Scientist: The target is the Stress-response A/B barrel domain-containing protein from Methylomonas, possibly just one domain of it.
Target sequence: MLTPDPIAPSGGSVHHVALVWLKQAGDPAARRQYIELSRPLEHLPGVLSYRLGTPLEVRRERASTALDKGYDVAVSATFADPNALEAFLKNPDYQAVAQQQLRPLVDKYKVYEFAE
The starting design is an 85-residue minibinder.
Starting binder: GEEERDAEEFRRLLRELGWHEGWERMEAEARREGLSEEEIREFMAEMGRVMRRNRENLRKMKGSPTFAYLFFLSFLPDFIREVRR

Co-folded model of the target and the binder:
Amino acid sequence: MLTPDPIAPSGGSVHHVALVWLKQAGDPAARRQYIELSRPLEHLPGVLSYRLGTPLEVRRERASTALDKGYDVAVSATFADPNALEAFLKNPDYQAVAQQQLRPLVDKYKVYEFAE
Amino acid sequence: GEEERDAEEFRRLLRELGWHEGWERMEAEARREGLSEEEIREFMAEMGRVMRRNRENLRKMKGSPTFAYLFFLSFLPDFIREVRR
Repeated sequence: MLTPDPIAPSGGSVHHVALVWLKQAGDPAARRQYIELSRPLEHLPGVLSYRLGTPLEVRRERASTALDKGYDVAVSATFADPNALEAFLKNPDYQAVAQQQLRPLVDKYKVYEFAE
Repeated sequence: GEEERDAEEFRRLLRELGWHEGWERMEAEARREGLSEEEIREFMAEMGRVMRRNRENLRKMKGSPTFAYLFFLSFLPDFIREVRR
């Protein structure tokens, strides 16, 4: 009879973060298209969360070279462990969406993966 | 009206893409979630608009019932939230 601690972080959480630069850079319709075509990936096996967004404007008093607002779409996905992420990347449905739907729209990606 | 035209466009695109099996699966789920026939028609109209915007890209996934189902599933929760508001 074990009750998980609701405030404890998941010690096995694995994060996949992608920043996407589109060929039609800055174009709201292109950003919307990428997001809509990308959404089915949320439901693939192993995906615990899947967030999509566009650059956010936040007031700052000083310009910062660390702030990169040049991307078009940000993706944040989580998995239970590295094996789940690996299975997701090998999933034929992921590969079909990535290669046939998403990659034709993309200038470049930057991908960051980390464990908690 | 506009909803009827969008639902008709949905049916046309469904046929063009060969996605009827994926839709049948989603439609069954929508009914299990308690959506009425009118709400399902509204969802069809919404999907018709989305599919029209993305038609050229979606053609690359013609005849894929799994992709079709996942595509519709990605919009259904937001739709249910809106109609139950």
How does it sit?

Colleague: Everything here, poses and effects alike, is computed: each effect is a structure prediction model's score for the interface, and no experiment backs it. In the predicted pose, the binder's helices 3 and 4 lie on the target. On helix 3, Val50, Arg53, Asn54, Asn57 and Leu58 meet the target's Arg32, Gln33, Glu36 and Leu37, while Lys60 and Met61 reach its Ala96, Gln100 and Gln101. On helix 4, Phe67, Leu70, Phe71, Leu73, Ser74 and Phe75 cover the target's Arg39, Pro40 and His43, and Asp78 forms a salt bridge with Arg39. This is the first template.

Scientist: Take helix 4 first. What do L70E and S74N do together?

Colleague: The pair is computed to be unfavorable, so the template stays. Leu70 packs on the target's His43, and Ser74 packs on Arg39 while its backbone hydrogen-bonds to Arg39 and His43. The mutant has no reliable predicted pose, so its new contacts can't be read. Losing a greasy side chain at 70 may matter, but the swaps aren't separated.

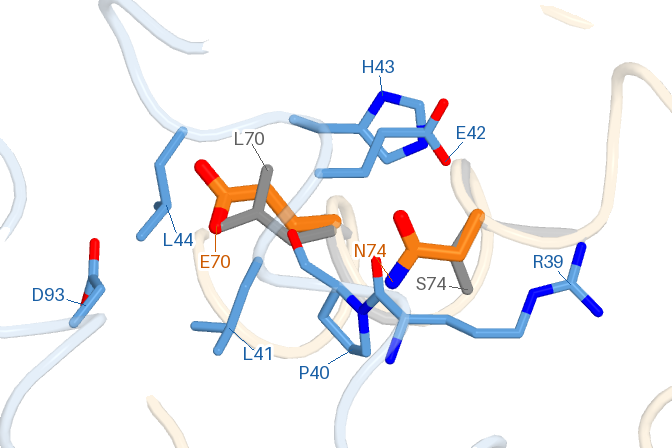
L70E and S74N, old side chains gray and new ones orange, near the target's Arg39, Pro40 and His43 in blue. The close-ups each come from a single predicted structure, whose polar contacts are dashed; the description keeps to bonds found in a majority of the models.

Scientist: And S74Y alone, at that same helix 4 position?

Colleague: Unfavorable again, by computation, and the template holds. Ser74 is small and sits against the target's Arg39 and His43. With Tyr74 the model gives no dependable pose; the likely reason is that a large ring doesn't fit where serine does.

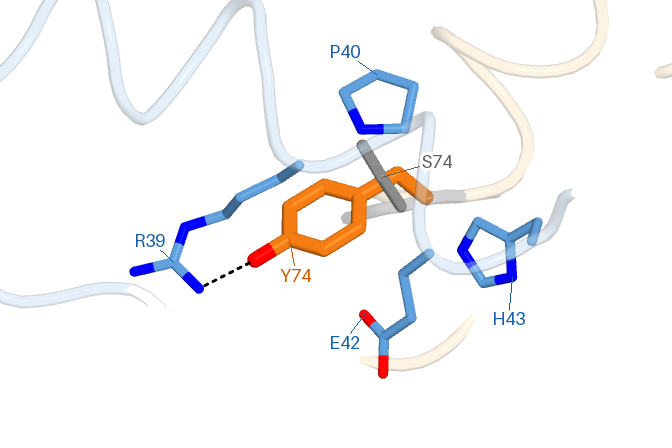
S74Y beside the target's Arg39, Pro40, Glu42 and His43.

Scientist: Next, K60A on helix 3 with L70Y on helix 4?

Colleague: This mutant is computed to be favorable and becomes the template. Tyr70 packs on the target's Pro40, His43 and Leu44, where Leu70 met only His43. Ala60 still packs on Gln100 but loses the lysine's hydrogen bond to that residue's backbone, and Asn57 loses a backbone hydrogen bond to Gln101. The broader aromatic contact probably helps, though the swaps came together.

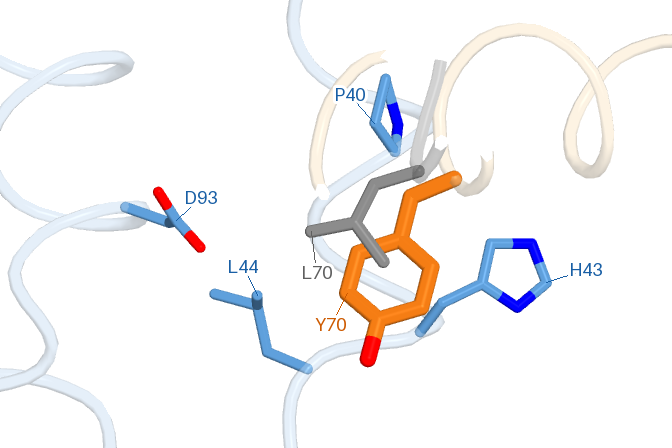
L70Y with the target's Pro40, His43, Leu44 and Asp93.

Scientist: Now V50I and A60S, both on helix 3?

Colleague: Together they are computed to be favorable, and both carry forward. Ile50 packs on the target's Glu36 just as Val50 does. Ser60 keeps the packing on Gln100 and adds a hydrogen bond to Gln101. A small polar side chain plausibly suits these glutamines, but the gain can't be assigned to either swap.

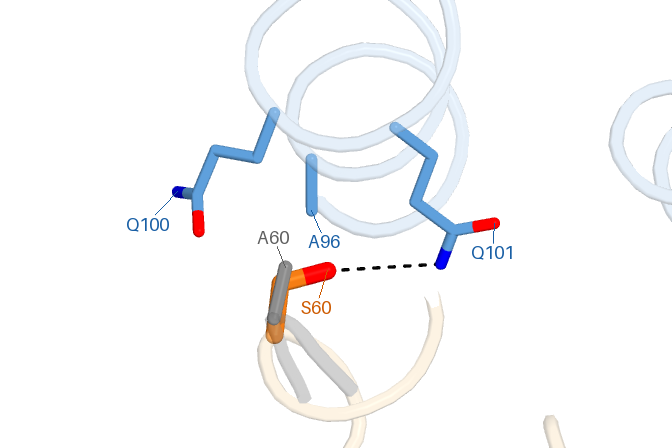
A60S near the target's Ala96, Gln100 and Gln101.

Scientist: What about M61F on helix 3 with Y70L on helix 4, which puts the original leucine back?

Colleague: Strongly unfavorable, as computed; the template stays. Phe61 trades Met61's contact with the target's Asp93 for Ala96, Val97 and Gln101. Leu70 keeps His43 but gives up Leu44. Around them, Arg53 loses its backbone hydrogen bond to Gln33, and Asn57 and Ser60 lose packing on Gln101 and Gln100. Phe61's bulk may disturb helix 3, but Y70L could share the blame.

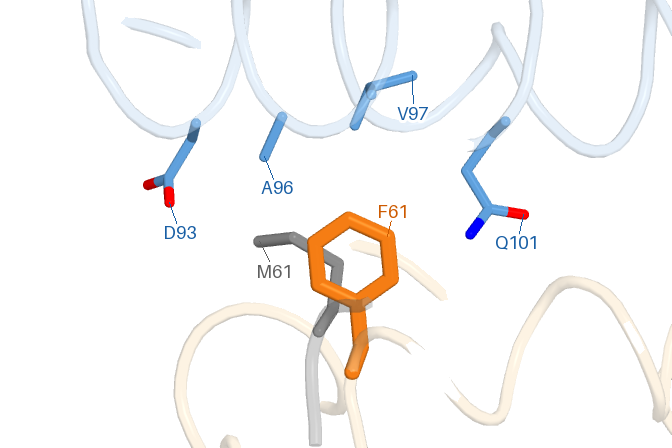
M61F with the target's Asp93, Ala96, Val97 and Gln101.

Scientist: N54Y, in the middle of the helix 3 contact?

Colleague: The swap is computed to be strongly unfavorable and is dropped. Asn54 hydrogen-bonds to the target's Gln33 and Glu36 and packs on Leu37. Tyr54 still touches all three and keeps the Glu36 bond, yet Ile50 loses Glu36 and Arg53 loses both its packing on Arg32 and its backbone bond to Gln33. The larger ring probably crowds its neighbors.

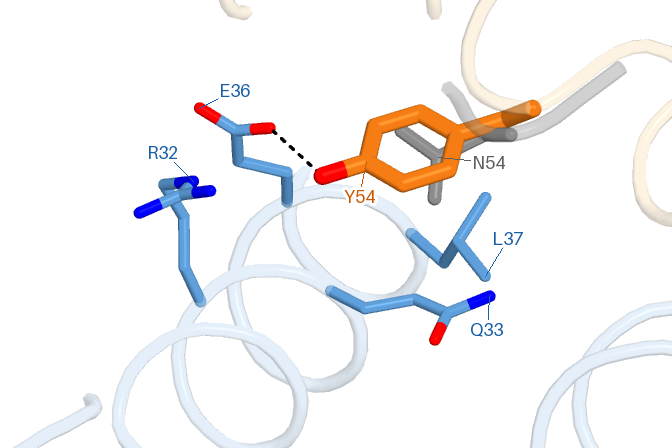
N54Y facing the target's Arg32, Gln33, Glu36 and Leu37.

Scientist: L58F on helix 3 plus L73E on helix 4?

Colleague: Computation makes this pair strongly unfavorable, so neither swap is kept. In the template, Leu58 packs on the target's Leu37 and Leu73 on His43. The mutant's pose is too uncertain to read. Added bulk at 58 and a charge in place of a greasy side chain at 73 are both plausible causes.

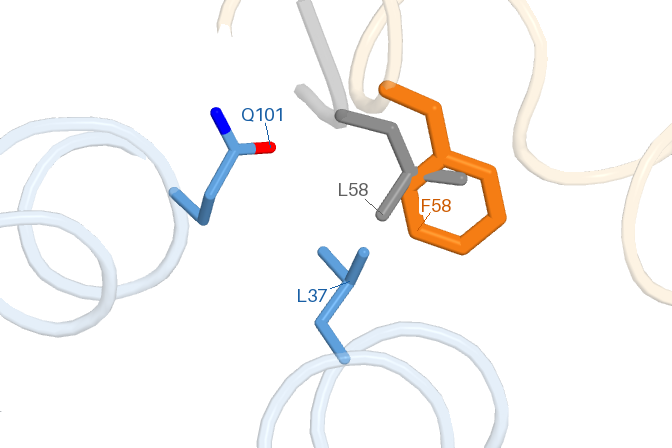
L58F near the target's Leu37 and Gln101.

Scientist: I50F with L73M, again one swap on each helix?

Colleague: Also computed to be strongly unfavorable; the template is unchanged. Ile50 packs on the target's Glu36 and Leu73 on His43, but the model can't place the mutant reliably. Phe50 may be too large, yet L73M might contribute, and the contacts don't settle it.

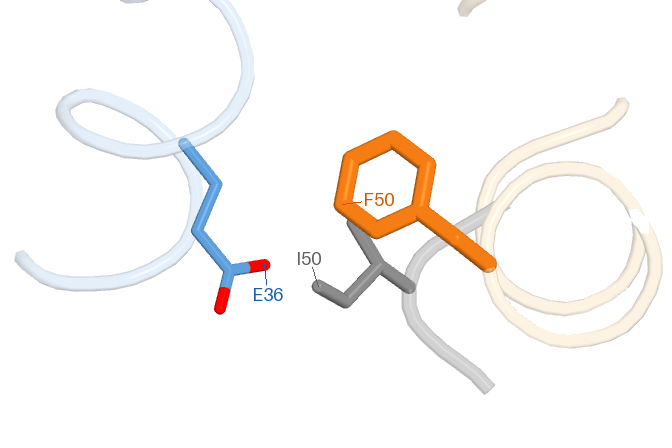
I50F beside the target's Glu36.

Scientist: And L58S by itself?

Colleague: On its own, this swap is computed to be strongly unfavorable, and leucine stays. Leu58 packs on the target's Leu37, a greasy pairing. Serine is small and polar, so it likely can't replace that contact, and no trustworthy pose emerges.

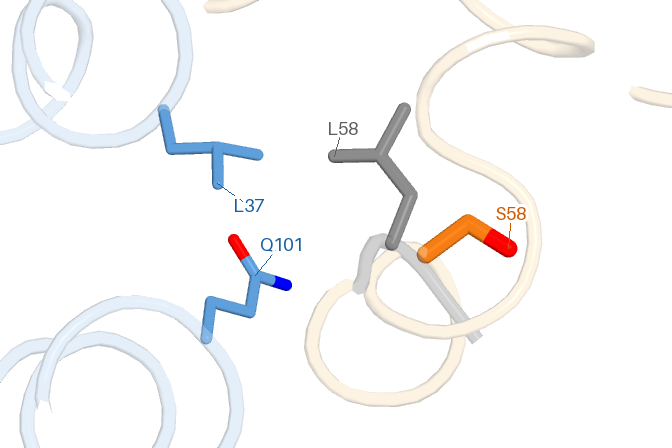
L58S near the target's Leu37 and Gln101.

Scientist: R53A, also on helix 3?

Colleague: Strongly unfavorable, the computation says; arginine stays. Arg53 forms a salt bridge with the target's Glu36, packs on Arg32 despite the like charge, and makes a backbone hydrogen bond to Gln33. Alanine has no charge to pair with Glu36, which probably explains much of the loss. The mutant's own pose is unreliable.

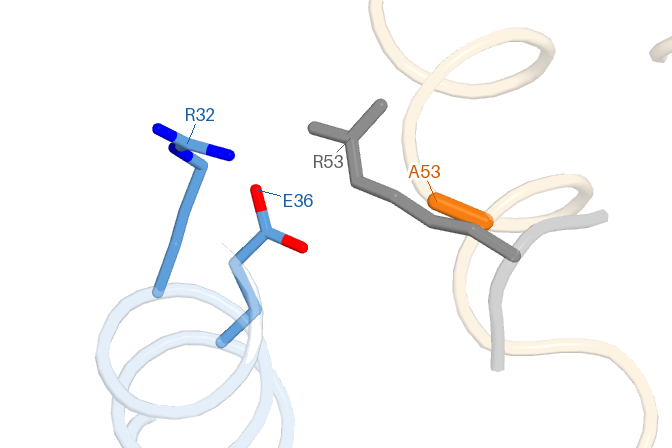
R53A with the target's Arg32 and Glu36.

Scientist: I50L on helix 3 together with S74T on helix 4?

Colleague: The pair is computed to be neutral, so the template is kept. Leu50 packs on the target's Glu36 as Ile50 does. Thr74 still packs on Arg39 and adds Pro40, a hydrogen bond to His43 and a backbone one to Arg39. Elsewhere, Arg53 loses Arg32 packing and its Gln33 bond, and Phe71 loses Pro40. Gains and losses may simply offset.

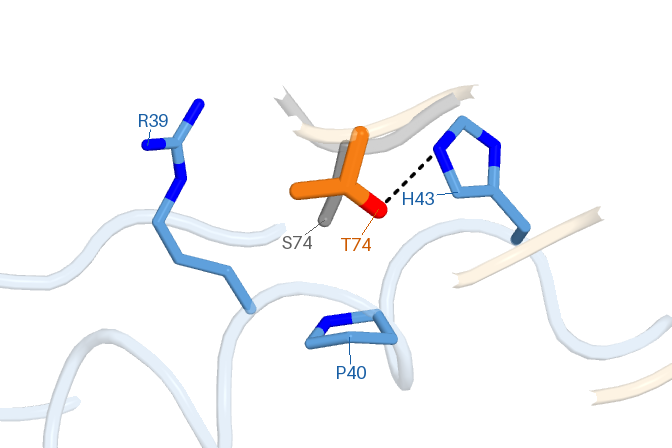
S74T with the target's Arg39, Pro40 and His43.

Scientist: N57P, a proline within helix 3?

Colleague: It is computed to be strongly favorable, and P57 joins the template. Asn57 hydrogen-bonds to the target's Gln33 and to the backbone of Gln101; Pro57 loses both bonds but still packs on Leu37 and Gln101. The contacts don't explain so large a gain. Proline often disrupts helices, so this prediction deserves caution.

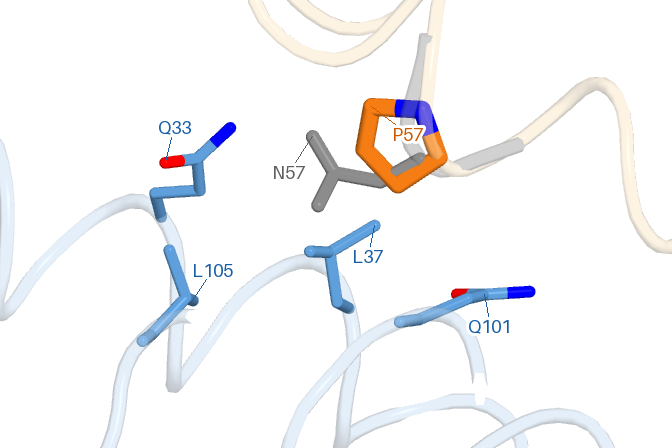
N57P near the target's Gln33, Leu37, Gln101 and Leu105.

Scientist: E8A, over on helix 1?

Colleague: Neutral, as computed, and Glu8 stays. Neither side chain has a steady contact with the target, so removing this charge would be expected to change little at the interface.

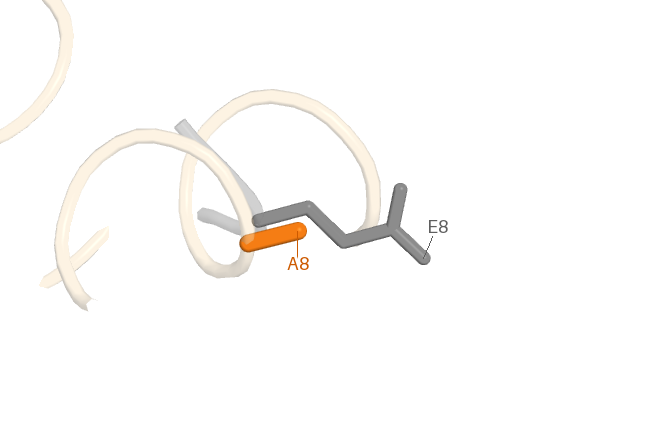
E8A, with no target residue close enough to be drawn.

Scientist: F67M and F75N, both on helix 4?

Colleague: Together they are computed to be favorable and enter the template. Phe67 packs on the target's Pro40 and Val97; Met67 packs on Asp93 instead. Phe75 covers Glu36 and Arg39, whereas Asn75 only grazes Arg39. Met61 shifts from Asp93 to Gln101, and Ser74 loses a hydrogen bond to Arg39's backbone. Contacts shrink overall, so they don't explain the gain, nor which swap brings it.

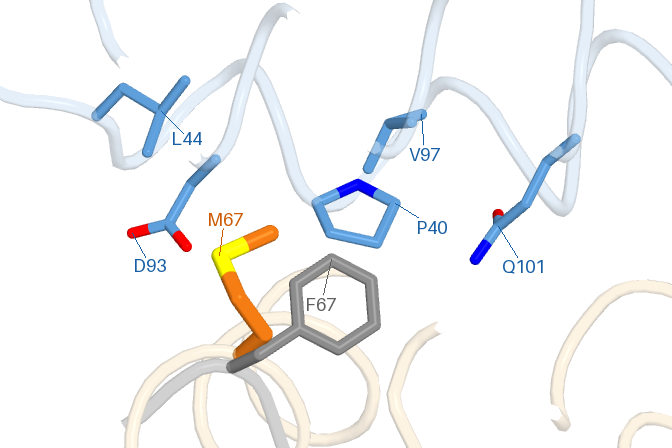
F67M near the target's Pro40, Leu44, Asp93, Val97 and Gln101.

Scientist: F71L and S74A, on the same helix?

Colleague: This mutant is computed to be strongly unfavorable and isn't carried forward. Leu71 still packs on the target's Pro40, as Phe71 does. Ala74 still packs on Arg39 and even gains a backbone hydrogen bond to it. The listed contacts thus hide the cause; losing the aromatic ring at 71 is one candidate.

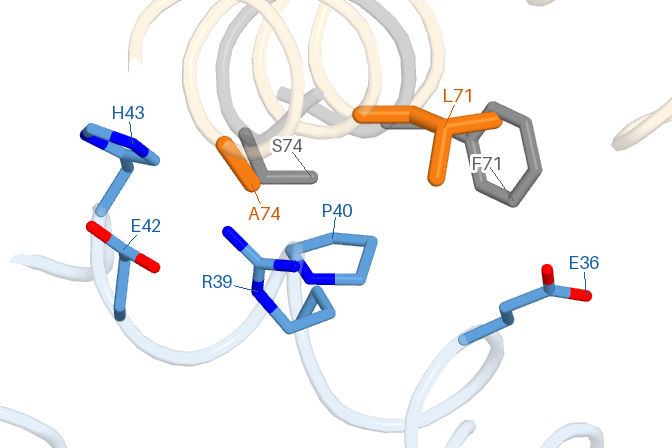
S74A and F71L with the target's Glu36, Arg39, Pro40 and His43.

Scientist: F71L again, now with V83I further along helix 4?

Colleague: Again strongly unfavorable by computation, and the template stays. Leu71 keeps Pro40, residue 83 has no steady target contact either way, and Met61 loses its packing on Gln101. F71L is common to both of these mutants, which makes it the likelier culprit, though neither tests it alone.

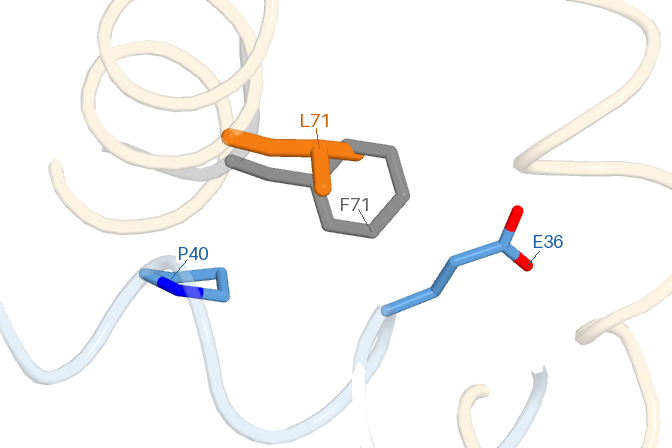
F71L beside the target's Glu36 and Pro40.

Scientist: E37D, on helix 3?

Colleague: The swap is computed to be neutral, and Glu37 remains. It keeps the negative charge on a slightly shorter side chain, and neither version steadily touches the target.

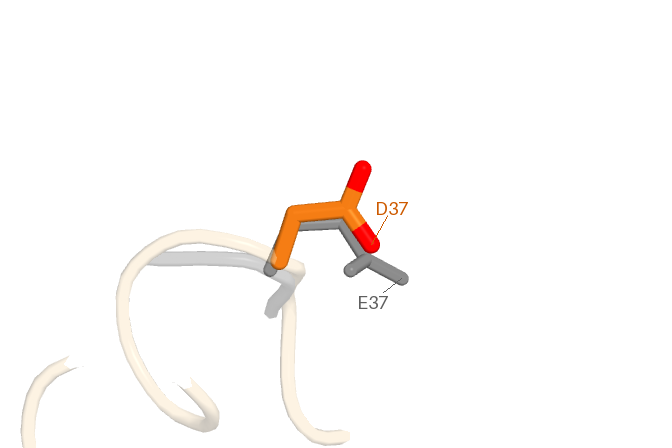
E37D, with no target residue close enough to be drawn.

Scientist: So which design stands at the end?

Colleague: The template from F67M and F75N. Relative to the start it carries V50I, N57P, K60S, F67M, L70Y and F75N, and overall it is computed to be strongly favorable, with a confident predicted interface.
Final binder: GEEERDAEEFRRLLRELGWHEGWERMEAEARREGLSEEEIREFMAEMGRIMRRNREPLRSMKGSPTMAYYFFLSNLPDFIREVRR

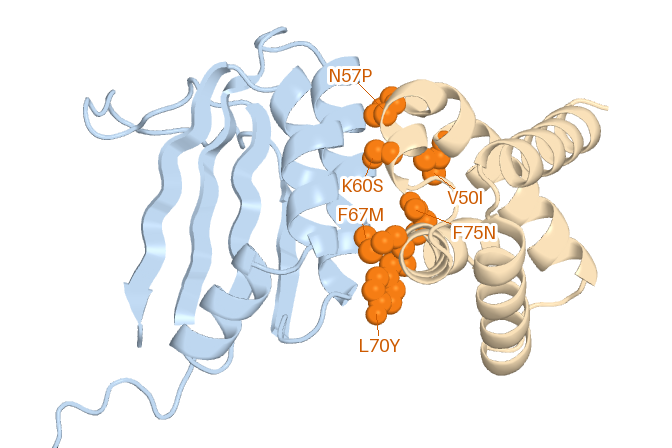
The whole final complex, target pale blue and binder pale orange, with side chains that differ from the start as orange spheres.

Scientist: What does this target want from a binder?

Colleague: The predictions favor a helix 3 that keeps Arg53 to pair with the target's Glu36, Asn54 to hydrogen-bond to Gln33 and Glu36, and a greasy Leu58 on Leu37. R53A, N54Y and L58S each fail alone, so those are the firmest lessons. Position 50 accepts Val, Ile or Leu against Glu36; Phe is doubtful. At 60, near Gln100 and Gln101, small Ser looks suitable and Lys unnecessary, though its swaps always came with others. Pro57 scores well alone, for reasons the contacts don't show.

On helix 4, the predictions favor Tyr70 across Pro40, His43 and Leu44, and Phe71 on Pro40, both with the doubt of paired swaps. Leu73 on His43 is best left alone, since both mutants that change it fail, again in pairs. Position 74, by Arg39, wants something small: Ser works, Thr is tolerated and Tyr is not. Met67 and Asn75 are favored only as a pair. Above all, avoid bulky rings at 54 and 74, and don't judge a design by its number of contacts.